Reading a Nanobody Interface on a Thermococcus Rubrerythrin-Domain Protein

The surface covered here is a patch of helix ends and loops. It mixes greasy side chains with a few charged ones, so a binder must supply both oily contacts and well-placed polar ones. The target is the rubrerythrin diiron-binding domain-containing protein from Thermococcus, and the binder is a nanobody, a single antibody domain that reaches its target mainly through three loops, CDR1, CDR2 and CDR3. Every structure and every outcome below is computed; nothing has been measured in a laboratory.

Target sequence: MVIDVDIIQDVEILLKNLNGYELLSYAICNEKCGAETYEWLAKRVEGMLADEFLQLAGEKRKHAAQMSELFERLYPGMKPLEFNAPPLDTLPVCTEMMRVGDVENALALALISEAMGRDIYRKLQRMAGDEEVATLFGELAAIKENAYERLLKLYNEVIGE
Starting nanobody sequence: DVQLVESGGGSVQAGGSLRLSCAASGRTSSTNTVAWFRQAPGKEREFVVAISKKIGLTSYADSVKGRFTISVDNAKDTVYLQMNSLKPEDTAVYYCAAVSSSGNGPFSPPYWGLGTQVTVSS

Predicted structure:
């Protein structure tokens, strides 16, 4: 397992009492940073692997746009919190992506990003009072779980043979 | 059960400064995120700035960036808005709002204060 258990625990602690404005702001940042990581990966592999990473990047950019639209609906006139890169030291996915120098570490950070996204959307789902909004977050959480599984297969292909 | 009280409004000449306060009482654990909005006569309410007290991140409207600064005094459960280089266009009623994580989840309407008048004369 490439994912650091201490990093996952730190993210859960950071998310523990965040409100929806904070969580949704972070989700938008996580999707954008994750897309950049997949784009970085696509430039460093060839063939079908590169195509798969570009597809994953496109999915994350769609989700960022979708969450930005939802944000405007839920918090009219407000702007998402600014997660500066660097140094957003308390949100390890964005910070670690700025320091990535090799494919294995980029894949590990991408796995963490998908797991974090899943957990963020599940938390937002439980917090939502509107059934339609809760369903949307549940669907996004499921999409992140699927992306995590796809990425784990790609990870094994890149380093495992 | 969160009450927000704004203070520090008043009249000032262009180029001057004012500091607004937003004091929270009641269940202050639901005031982790505080925002300032303003509404000029005949205009819609406009976002000014937000801060997440727990993680220290901010977001400023472009029209106030570099002139306004938000800060927090956790001991007093008070958020401050320092307004420098004030312009007549900053004339408005300023409201603080707290984005709550309690109640019906992340999408509950914020708690609003009653507002404090800021008037900037040319």
């Amino acid at each position: 397992m490439v994912i650091d258990v201490d990093i996952i625990q730190d993210v859960e602690i950071l998310l523990k009492n965040l409100n929806g404005y904070e969580l949704l702001s972070y989700a938008i940042c996580n999707e954008k940073c994750g897309a950049e990581t997949y784009e970085w990966l696509a430039k460093r592999v060839e063939g079908m692997l590169a195509d798969e990473f570009l597809q994953l990047a496109g999915e994350k950019r769609k989700h960022a746009a979708q969450m930005s639209e939802l944000f405007e609906r839920l918090y009219p006139g407000m702007k998402p919190l600014e997660f500066n890169a660097p140094p957003l030291d308390t949100l390890p996915v964005c910070t670690e992506m700025m320091r990535v120098g090799d494919v294995e570490n980029a894949l590990a950070l991408a796995l963490i990003s998908e797991a974090m996204g899943r957990d963020i959307y599940r938390k937002l789902q439980r917090m939502a009072g509107d059934e339609e909004v809760a369903t949307l977050f549940g669907e996004l959480a499921a999409i992140k779980e699927n992306a995590y599984e796809r990425l784990l297969k790609l990870y094994n292909e890149v380093i495992g043979e | 059960d969160v009450q927000l009280v704004e203070s520090g409004g008043g009249s000032v000449q262009a180029g001057g400064s004012l500091r607004l306060s937003c004091a929270a009482s009641g269940r202050t654990s639901s005031t982790n995120t505080v925002a300032w909005f303003r509404q000029a006569p005949g205009k819609e309410r406009e976002f000014v700035v937000a801060i997440s007290k727990k993680i220290g991140l901010t977001s400023y409207a472009d029209s106030v960036k570099g002139r306004f600064t938000i800060s927090v005094d956790n001991a007093k459960d008070t958020v401050y808005l320092q307004m420098n280089s004030l312009k007549p266009e900053d004339t408005a009623v300023y409201y603080c709002a707290a984005v709550s994580s309690s109640g019906n989840g992340p999408f509950s309407p914020p708690y609003w204060g009653l507002g404090t008048q800021v008037t900037v004369s040319s």

Residues are numbered sequentially along each chain shown. On the target, N17, G20, Y21 and E22 lie in helices, as do L74 and M127, while N19 and the stretch from M78 to F83 lie in loops. In the starting model, the binder's CDR1 meets N19, Y21 and E22, its CDR2 meets E22 and the stretch from P80 to F83, and its CDR3 reaches N19, L74, Y75 and M127. Two framework residues add salt bridges: D62 with target K79, and K65 with target E82. Each trial modifies the current lead, which at first is the starting design.

Trial 1. Q: The edit is S101K, in CDR3. The old serine is small and polar and packs against target N19. What does a long, positively charged side chain do here?
A: The design ranks about level with the current lead, which stays in place. K101 rests against target N17 instead of N19. One polar neighbour replaces another, and the lysine meets no acidic partner, which probably explains why little changes.

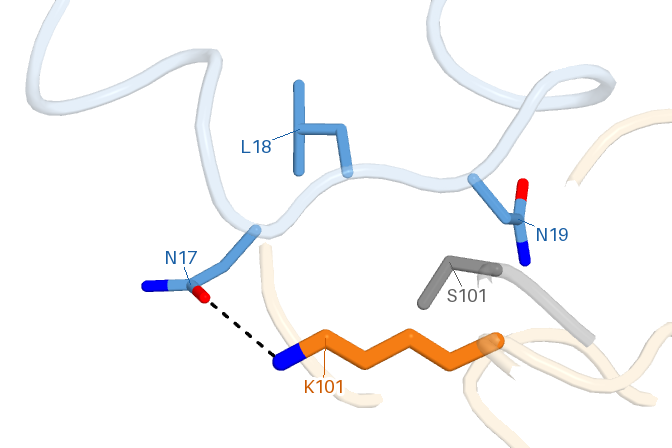
Close-up of S101K, with the old side chain in gray, the new one in orange and target residues N17, L18 and N19 in blue. Only one of the repeated predictions is pictured each time, with dashes for its possible hydrogen bonds; the text goes by what most predictions agree on, which may be fewer bonds.

Trial 2. Q: Two edits arrive together, T33L in CDR1 and L57Y in CDR2. T33 hydrogen-bonds to target N19 and E22 and packs on Y21; L57 packs on target L81 and F83. How does the pair fare?
A: The modelled interface deteriorates badly, and the current lead stays. The predicted complex is too uncertain for its new contacts to be read. Leucine's side chain cannot hydrogen-bond, so the links to N19 and E22 are a likely loss, but the pair does not show how much each edit contributes.

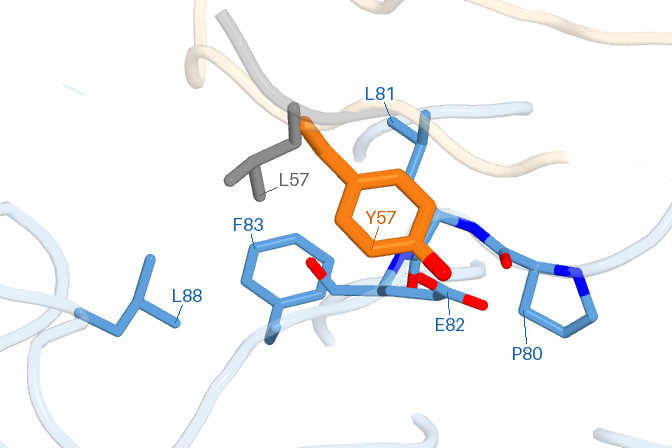
Close-up of L57Y, laid onto the earlier design's pose, with target residues P80, L81, E82, F83 and L88.

Trial 3. Q: The edits are A35F in CDR1 and S52M in CDR2. A35 only grazes target M78, while S52 hydrogen-bonds to target E22 and packs on E22 and L81. Do two larger, greasier side chains help?
A: Predicted affinity falls, and the current lead is kept. No trustworthy set of new contacts emerges. Methionine cannot replace serine's hydrogen bond to the acidic E22, which may be part of the cost, though the bulk added at position 35 could matter as much.

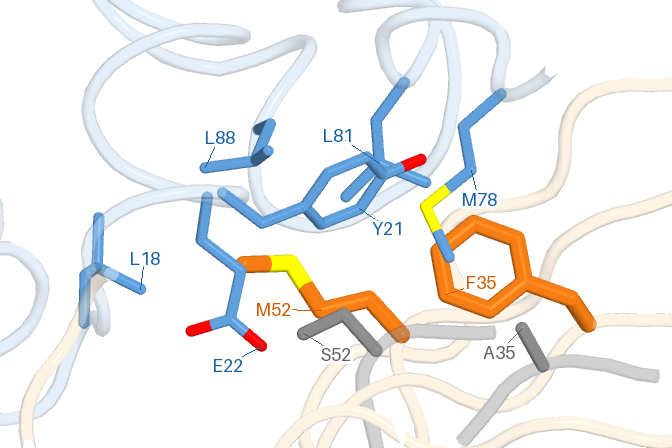
Close-up of S52M and A35F, with target residues L18, Y21, E22, M78, L81 and L88.

Trial 4. Q: T33H is made alone in CDR1. The threonine hydrogen-bonds to target N19 and E22 and packs on Y21. Can histidine, also polar but larger, take over?
A: The design ranks far lower, and the current lead stays. The model gives no dependable placement for H33. Because this edit stands alone, the fall belongs to position 33. The likeliest reading is that a bigger side chain does not fit where threonine does.

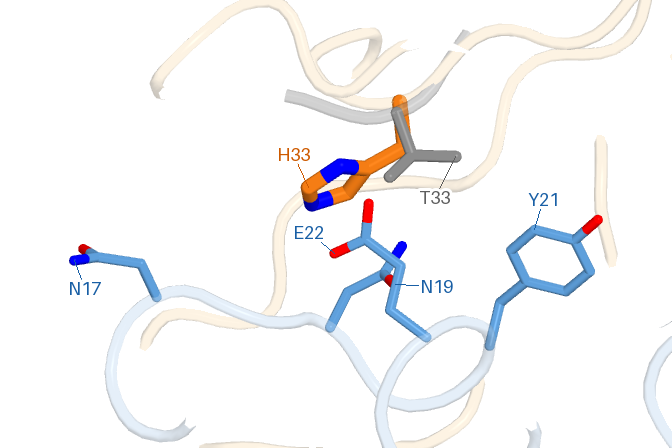
Close-up of T33H, with target residues N17, N19, Y21 and E22.

Trial 5. Q: T33L returns, now with F107I in CDR3. T33 has the contacts just described, and F107 packs on target L74, A128, V133 and F137. What happens when the aromatic ring becomes a smaller, branched side chain?
A: The modelled interface deteriorates, and the current lead remains. The new contacts cannot be read with confidence. Isoleucine is still greasy but lacks phenylalanine's ring, so it may fill the space less well. The change at T33 clouds any verdict on F107.

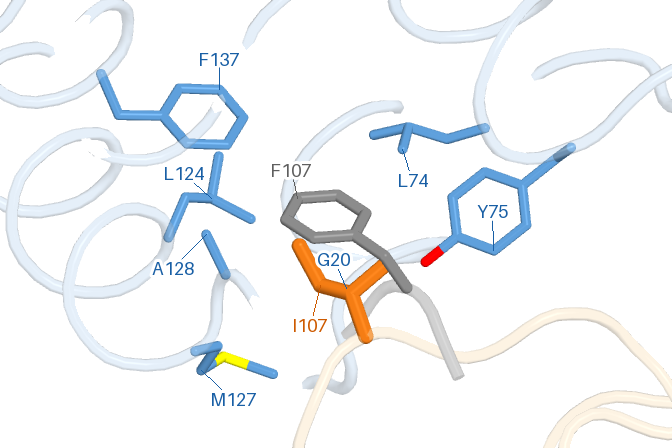
Close-up of F107I, with target residues G20, L74, Y75, L124, M127, A128 and F137.

Trial 6. Q: The edits K54I and I55T sit side by side in CDR2. K54 lightly brushes target N17, and I55 has only slight contact with target L18 and L81. What follows from moving the greasy side chain one place along?
A: The design ranks higher and becomes the current lead. I54 now packs on target N17 and L18, while T55 stays at the margin near L18, L88 and T90. Elsewhere S59 gains packing on K79, and S52 loses its packing on L81. Isoleucine probably suits L18 better than a charged lysine does, though the two edits are not separated.

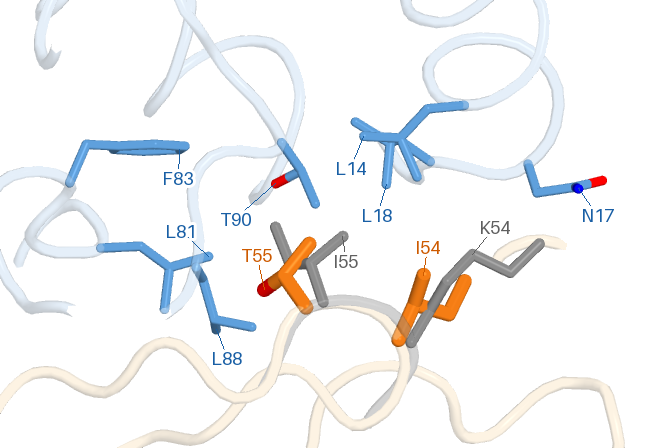
Close-up of I55T and K54I, with target residues L14, N17, L18, L81, F83, L88 and T90.

Trial 7. Q: Two CDR3 edits come next, V99M and G105P. V99 lies lightly against target N19, Y21 and Y75, and G105 has no lasting contact. What do a longer greasy side chain and a stiffer residue bring?
A: Predicted affinity rises, and this design is the new current lead. M99 packs on target Y21, Y75 and M78, P105 just reaches M127, and F107 gives up its packing on F137. Methionine's extra length plausibly accounts for the fuller contact at position 99; the share owed to proline is unknown.

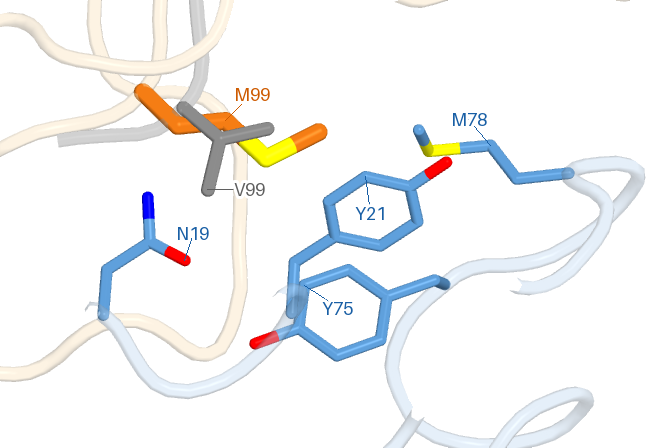
Close-up of V99M, with target residues N19, Y21, Y75 and M78.

Trial 8. Q: The edits are S59I in CDR2 and F107L in CDR3. S59 hydrogen-bonds to the backbone of target K79 and P80 and packs on K79; F107 packs on target L74, Y75 and A128. Can two aliphatic side chains stand in?
A: The design ranks far lower, so the current lead holds. No reliable contacts can be described for either new residue. Losing the aromatic ring beside Y75 is one possible cause, but bulk at position 59 is another, and the trial cannot choose between them.

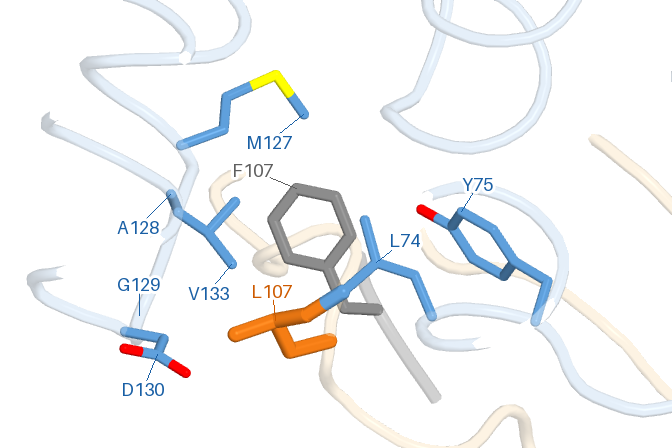
Close-up of F107L, with target residues L74, Y75, M127, A128, G129, D130 and V133.

Trial 9. Q: The edits S100W and S102K both fall in CDR3. S100 makes a hydrogen bond to target N19 through its own backbone, while S102 sits loosely near target N19 and M127. Does a large ring or a new charge change the picture?
A: The modelled interface neither improves nor deteriorates noticeably, and the current lead stays. W100 keeps the backbone hydrogen bond to N19, and K102 has no lasting contact. A bond made by the backbone can survive a change of side chain, which probably helps explain the tolerance.

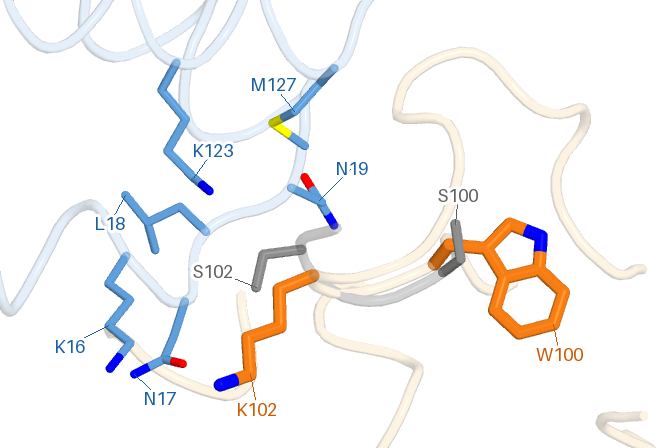
Close-up of S102K and S100W, with target residues K16, N17, L18, N19, K123 and M127.

Trial 10. Q: Two CDR3 prolines change, P106G and P109F. P106 packs on target G20 and hydrogen-bonds to Y75 through its backbone; P109 has no steady contact. Is it worth giving up one contact while offering an aromatic ring elsewhere?
A: The design ranks higher and takes over as the current lead. G106 loses both contacts, but F109 packs on target M78. M99 shifts from M78 to N19, and the hydrogen bond from N32 to the backbone of N17 disappears. The greasy match between F109 and M78 is the likeliest benefit, although glycine's part is not isolated.

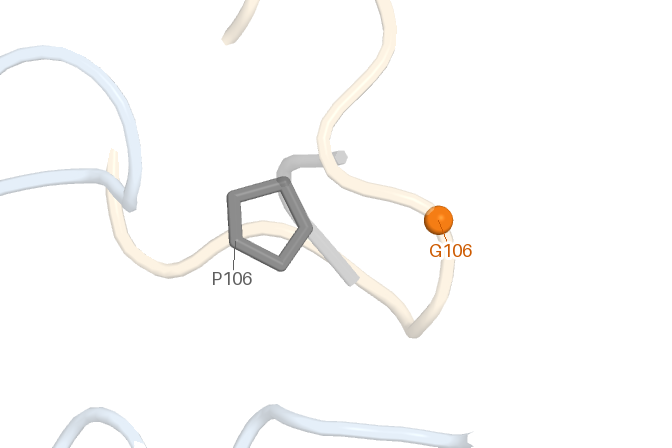
Close-up of P106G, with the old binder laid onto the new pose and no target residue close enough to be drawn.

Trial 11. Q: The edits are T55V in CDR2 and S101V in CDR3. T55 skims target L18 and L88, and S101 skims N17 and N19. Do two greasier side chains gain a hold?
A: Predicted affinity holds steady, and the current lead is unchanged. V55 has light contact with L18, L81, F83 and P87, and V101 stays near N17 and N19. S102 gains hydrogen bonds to N17, backbone to backbone, and to K123. The contacts do not explain why these gains bring no advance.

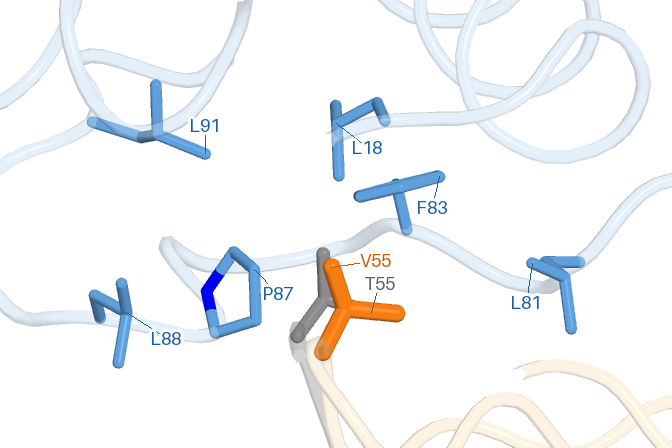
Close-up of T55V, with target residues L18, L81, F83, P87, L88 and L91.

Trial 12. Q: G103S is tried alone in CDR3. The glycine comes only marginally near target N19 and M127. Does a small polar side chain add anything?
A: The design ranks on a par with the current lead, which stays. S103 finds no lasting contact. A residue that contributes so little before and after the edit would be expected to matter little.

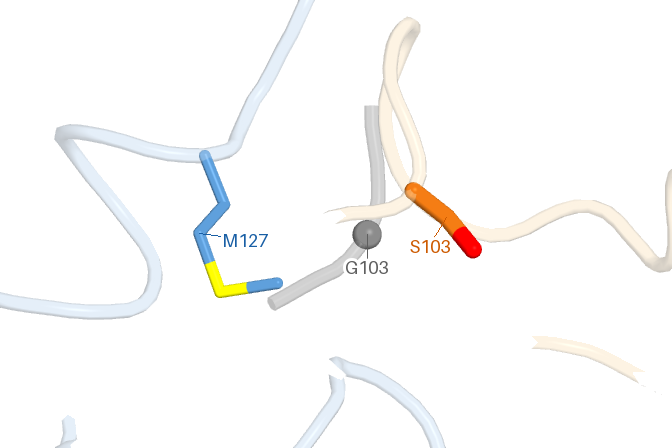
Close-up of G103S, with target residue M127.

Trial 13. Q: The edits are S59G in CDR2 and S102V in CDR3. S59 hydrogen-bonds to the backbone of target K79 and P80 and packs on K79, while S102 hydrogen-bonds to the backbone of target K16. What if both side chains lose their polar groups?
A: The modelled interface is essentially unchanged in rank, and the current lead stays. G59 keeps slight contact with P80 and L81, and V102 lies near N19. F47 gains packing on K79 and P105 on G20, while F37 loses M78. These gains may offset the missing hydrogen bonds.

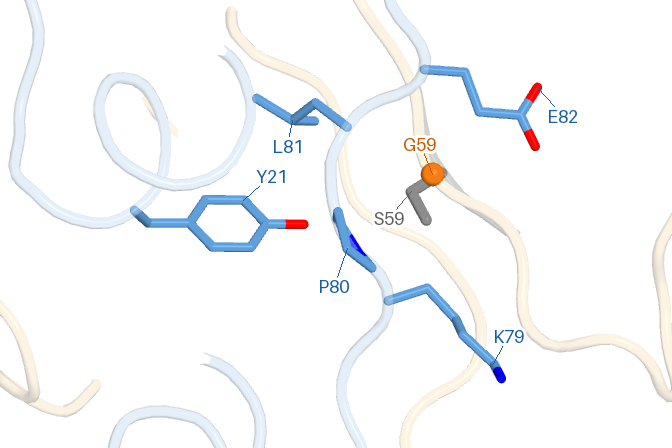
Close-up of S59G, with target residues Y21, K79, P80, L81 and E82.

Trial 14. Q: The CDR3 edits are N104L and F109E. N104 makes marginal contact with target M127, and F109 packs on target M78. What results from adding grease at one site and a negative charge at the other?
A: The design ranks lower, and the current lead is kept. L104 packs on G20 and A128, but E109 has no steady contact. N32 regains its hydrogen bond to the backbone of N17, M99 trades N19 for M78, P105 packs on Y75, and S100 loses its backbone hydrogen bond to N19. Glutamate's charge is a poor match for greasy M78, a likely but unproven cause.

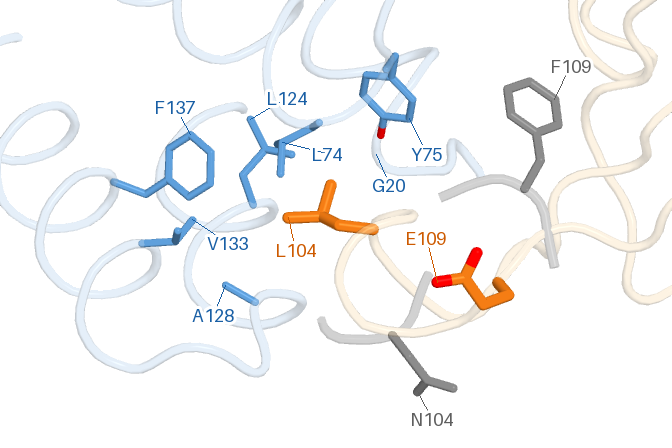
Close-up of N104L and F109E, with the old binder laid onto the new pose and target residues G20, L74, Y75, L124, A128, V133 and F137.

Trial 15. Q: L57A is made alone in CDR2. The leucine packs on target L81 and F83. What is the effect of trimming it to a much smaller side chain?
A: Predicted affinity rises, and this design becomes the current lead. A57 still packs on L81 and F83, and neighbouring T55 now packs on F83 too. A compact side chain may simply fit more easily here. As the only edit, it can be credited with the gain.

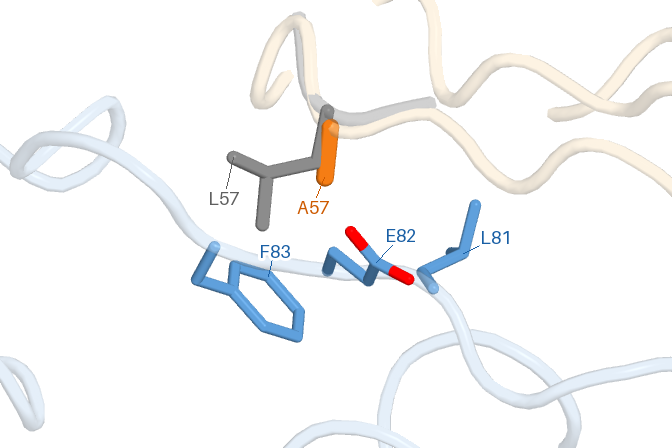
Close-up of L57A, with target residues L81, E82 and F83.

Trial 16. Q: G103S is tried again, this time with N104E, both in CDR3. Neither old residue has a steady contact with the target. Can a negative charge find a use at this edge?
A: The design ranks much the same as the current lead, which remains. S103 still has no steady contact, and E104 only just meets target M127. With no basic partner among its contacts, the glutamate has little obvious means of adding strength.

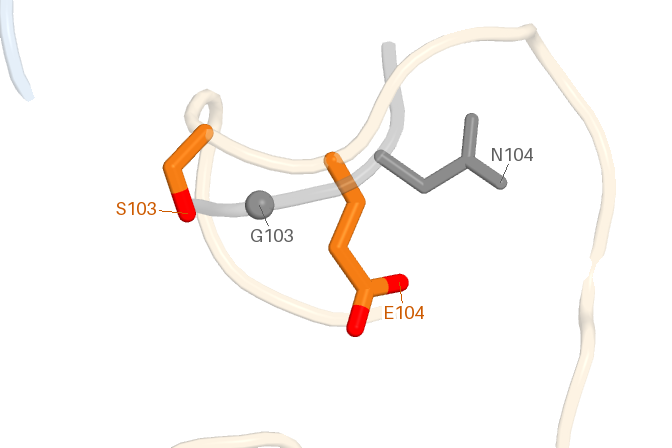
Close-up of N104E and G103S, with no target residue close enough to be drawn.

The overall best is the lead set by L57A. It also carries K54I, I55T, V99M, G105P, P106G and P109F, and it ranks far higher than the starting design.

Final nanobody sequence: DVQLVESGGGSVQAGGSLRLSCAASGRTSSTNTVAWFRQAPGKEREFVVAISKITGATSYADSVKGRFTISVDNAKDTVYLQMNSLKPEDTAVYYCAAMSSSGNPGFSFPYWGLGTQVTVSS

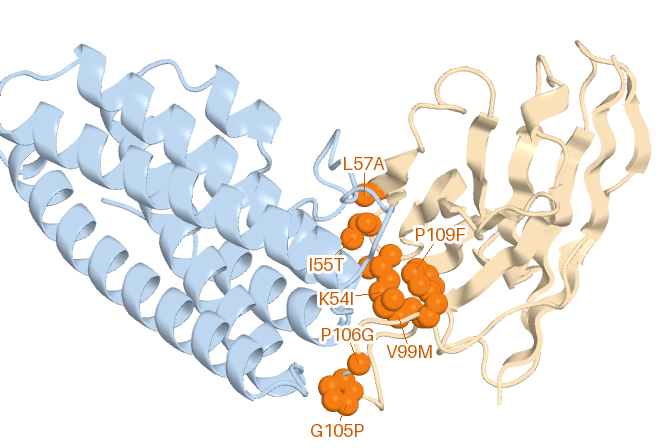
The whole final complex, with the target in pale blue, the binder in pale orange and the side chains that differ from the start as orange spheres.

What does this target want from a binder? The predictions favor a small, hydrogen-bonding threonine at position 33, facing N19, Y21 and E22. Histidine alone is sharply unfavorable there, and leucine appears only in pairs that fall. In CDR2, they favor a compact alanine at 57 against L81 and F83, and isoleucine at 54 beside N17, though that gain is shared with I55T. Serine at 52 keeps a hydrogen bond to E22, and its one replacement, made alongside A35F, ranks lower.

In CDR3, the predictions favor greasy side chains: methionine at 99 near N19 and Y21, and phenylalanine at 109 against M78, each adopted with a partner edit. Phenylalanine at 107, against L74 and Y75, also looks worth keeping, since isoleucine and leucine both appear in losing pairs. A negative charge at 109 is best avoided, with the caution that it was tried only with N104L. Positions 100 to 103 seem tolerant, and extra bulk or charge there brings no predicted gain. The framework salt bridges, D62 to K79 and K65 to E82, persist in the final model and were never tested by an edit, so keeping them is a sensible default.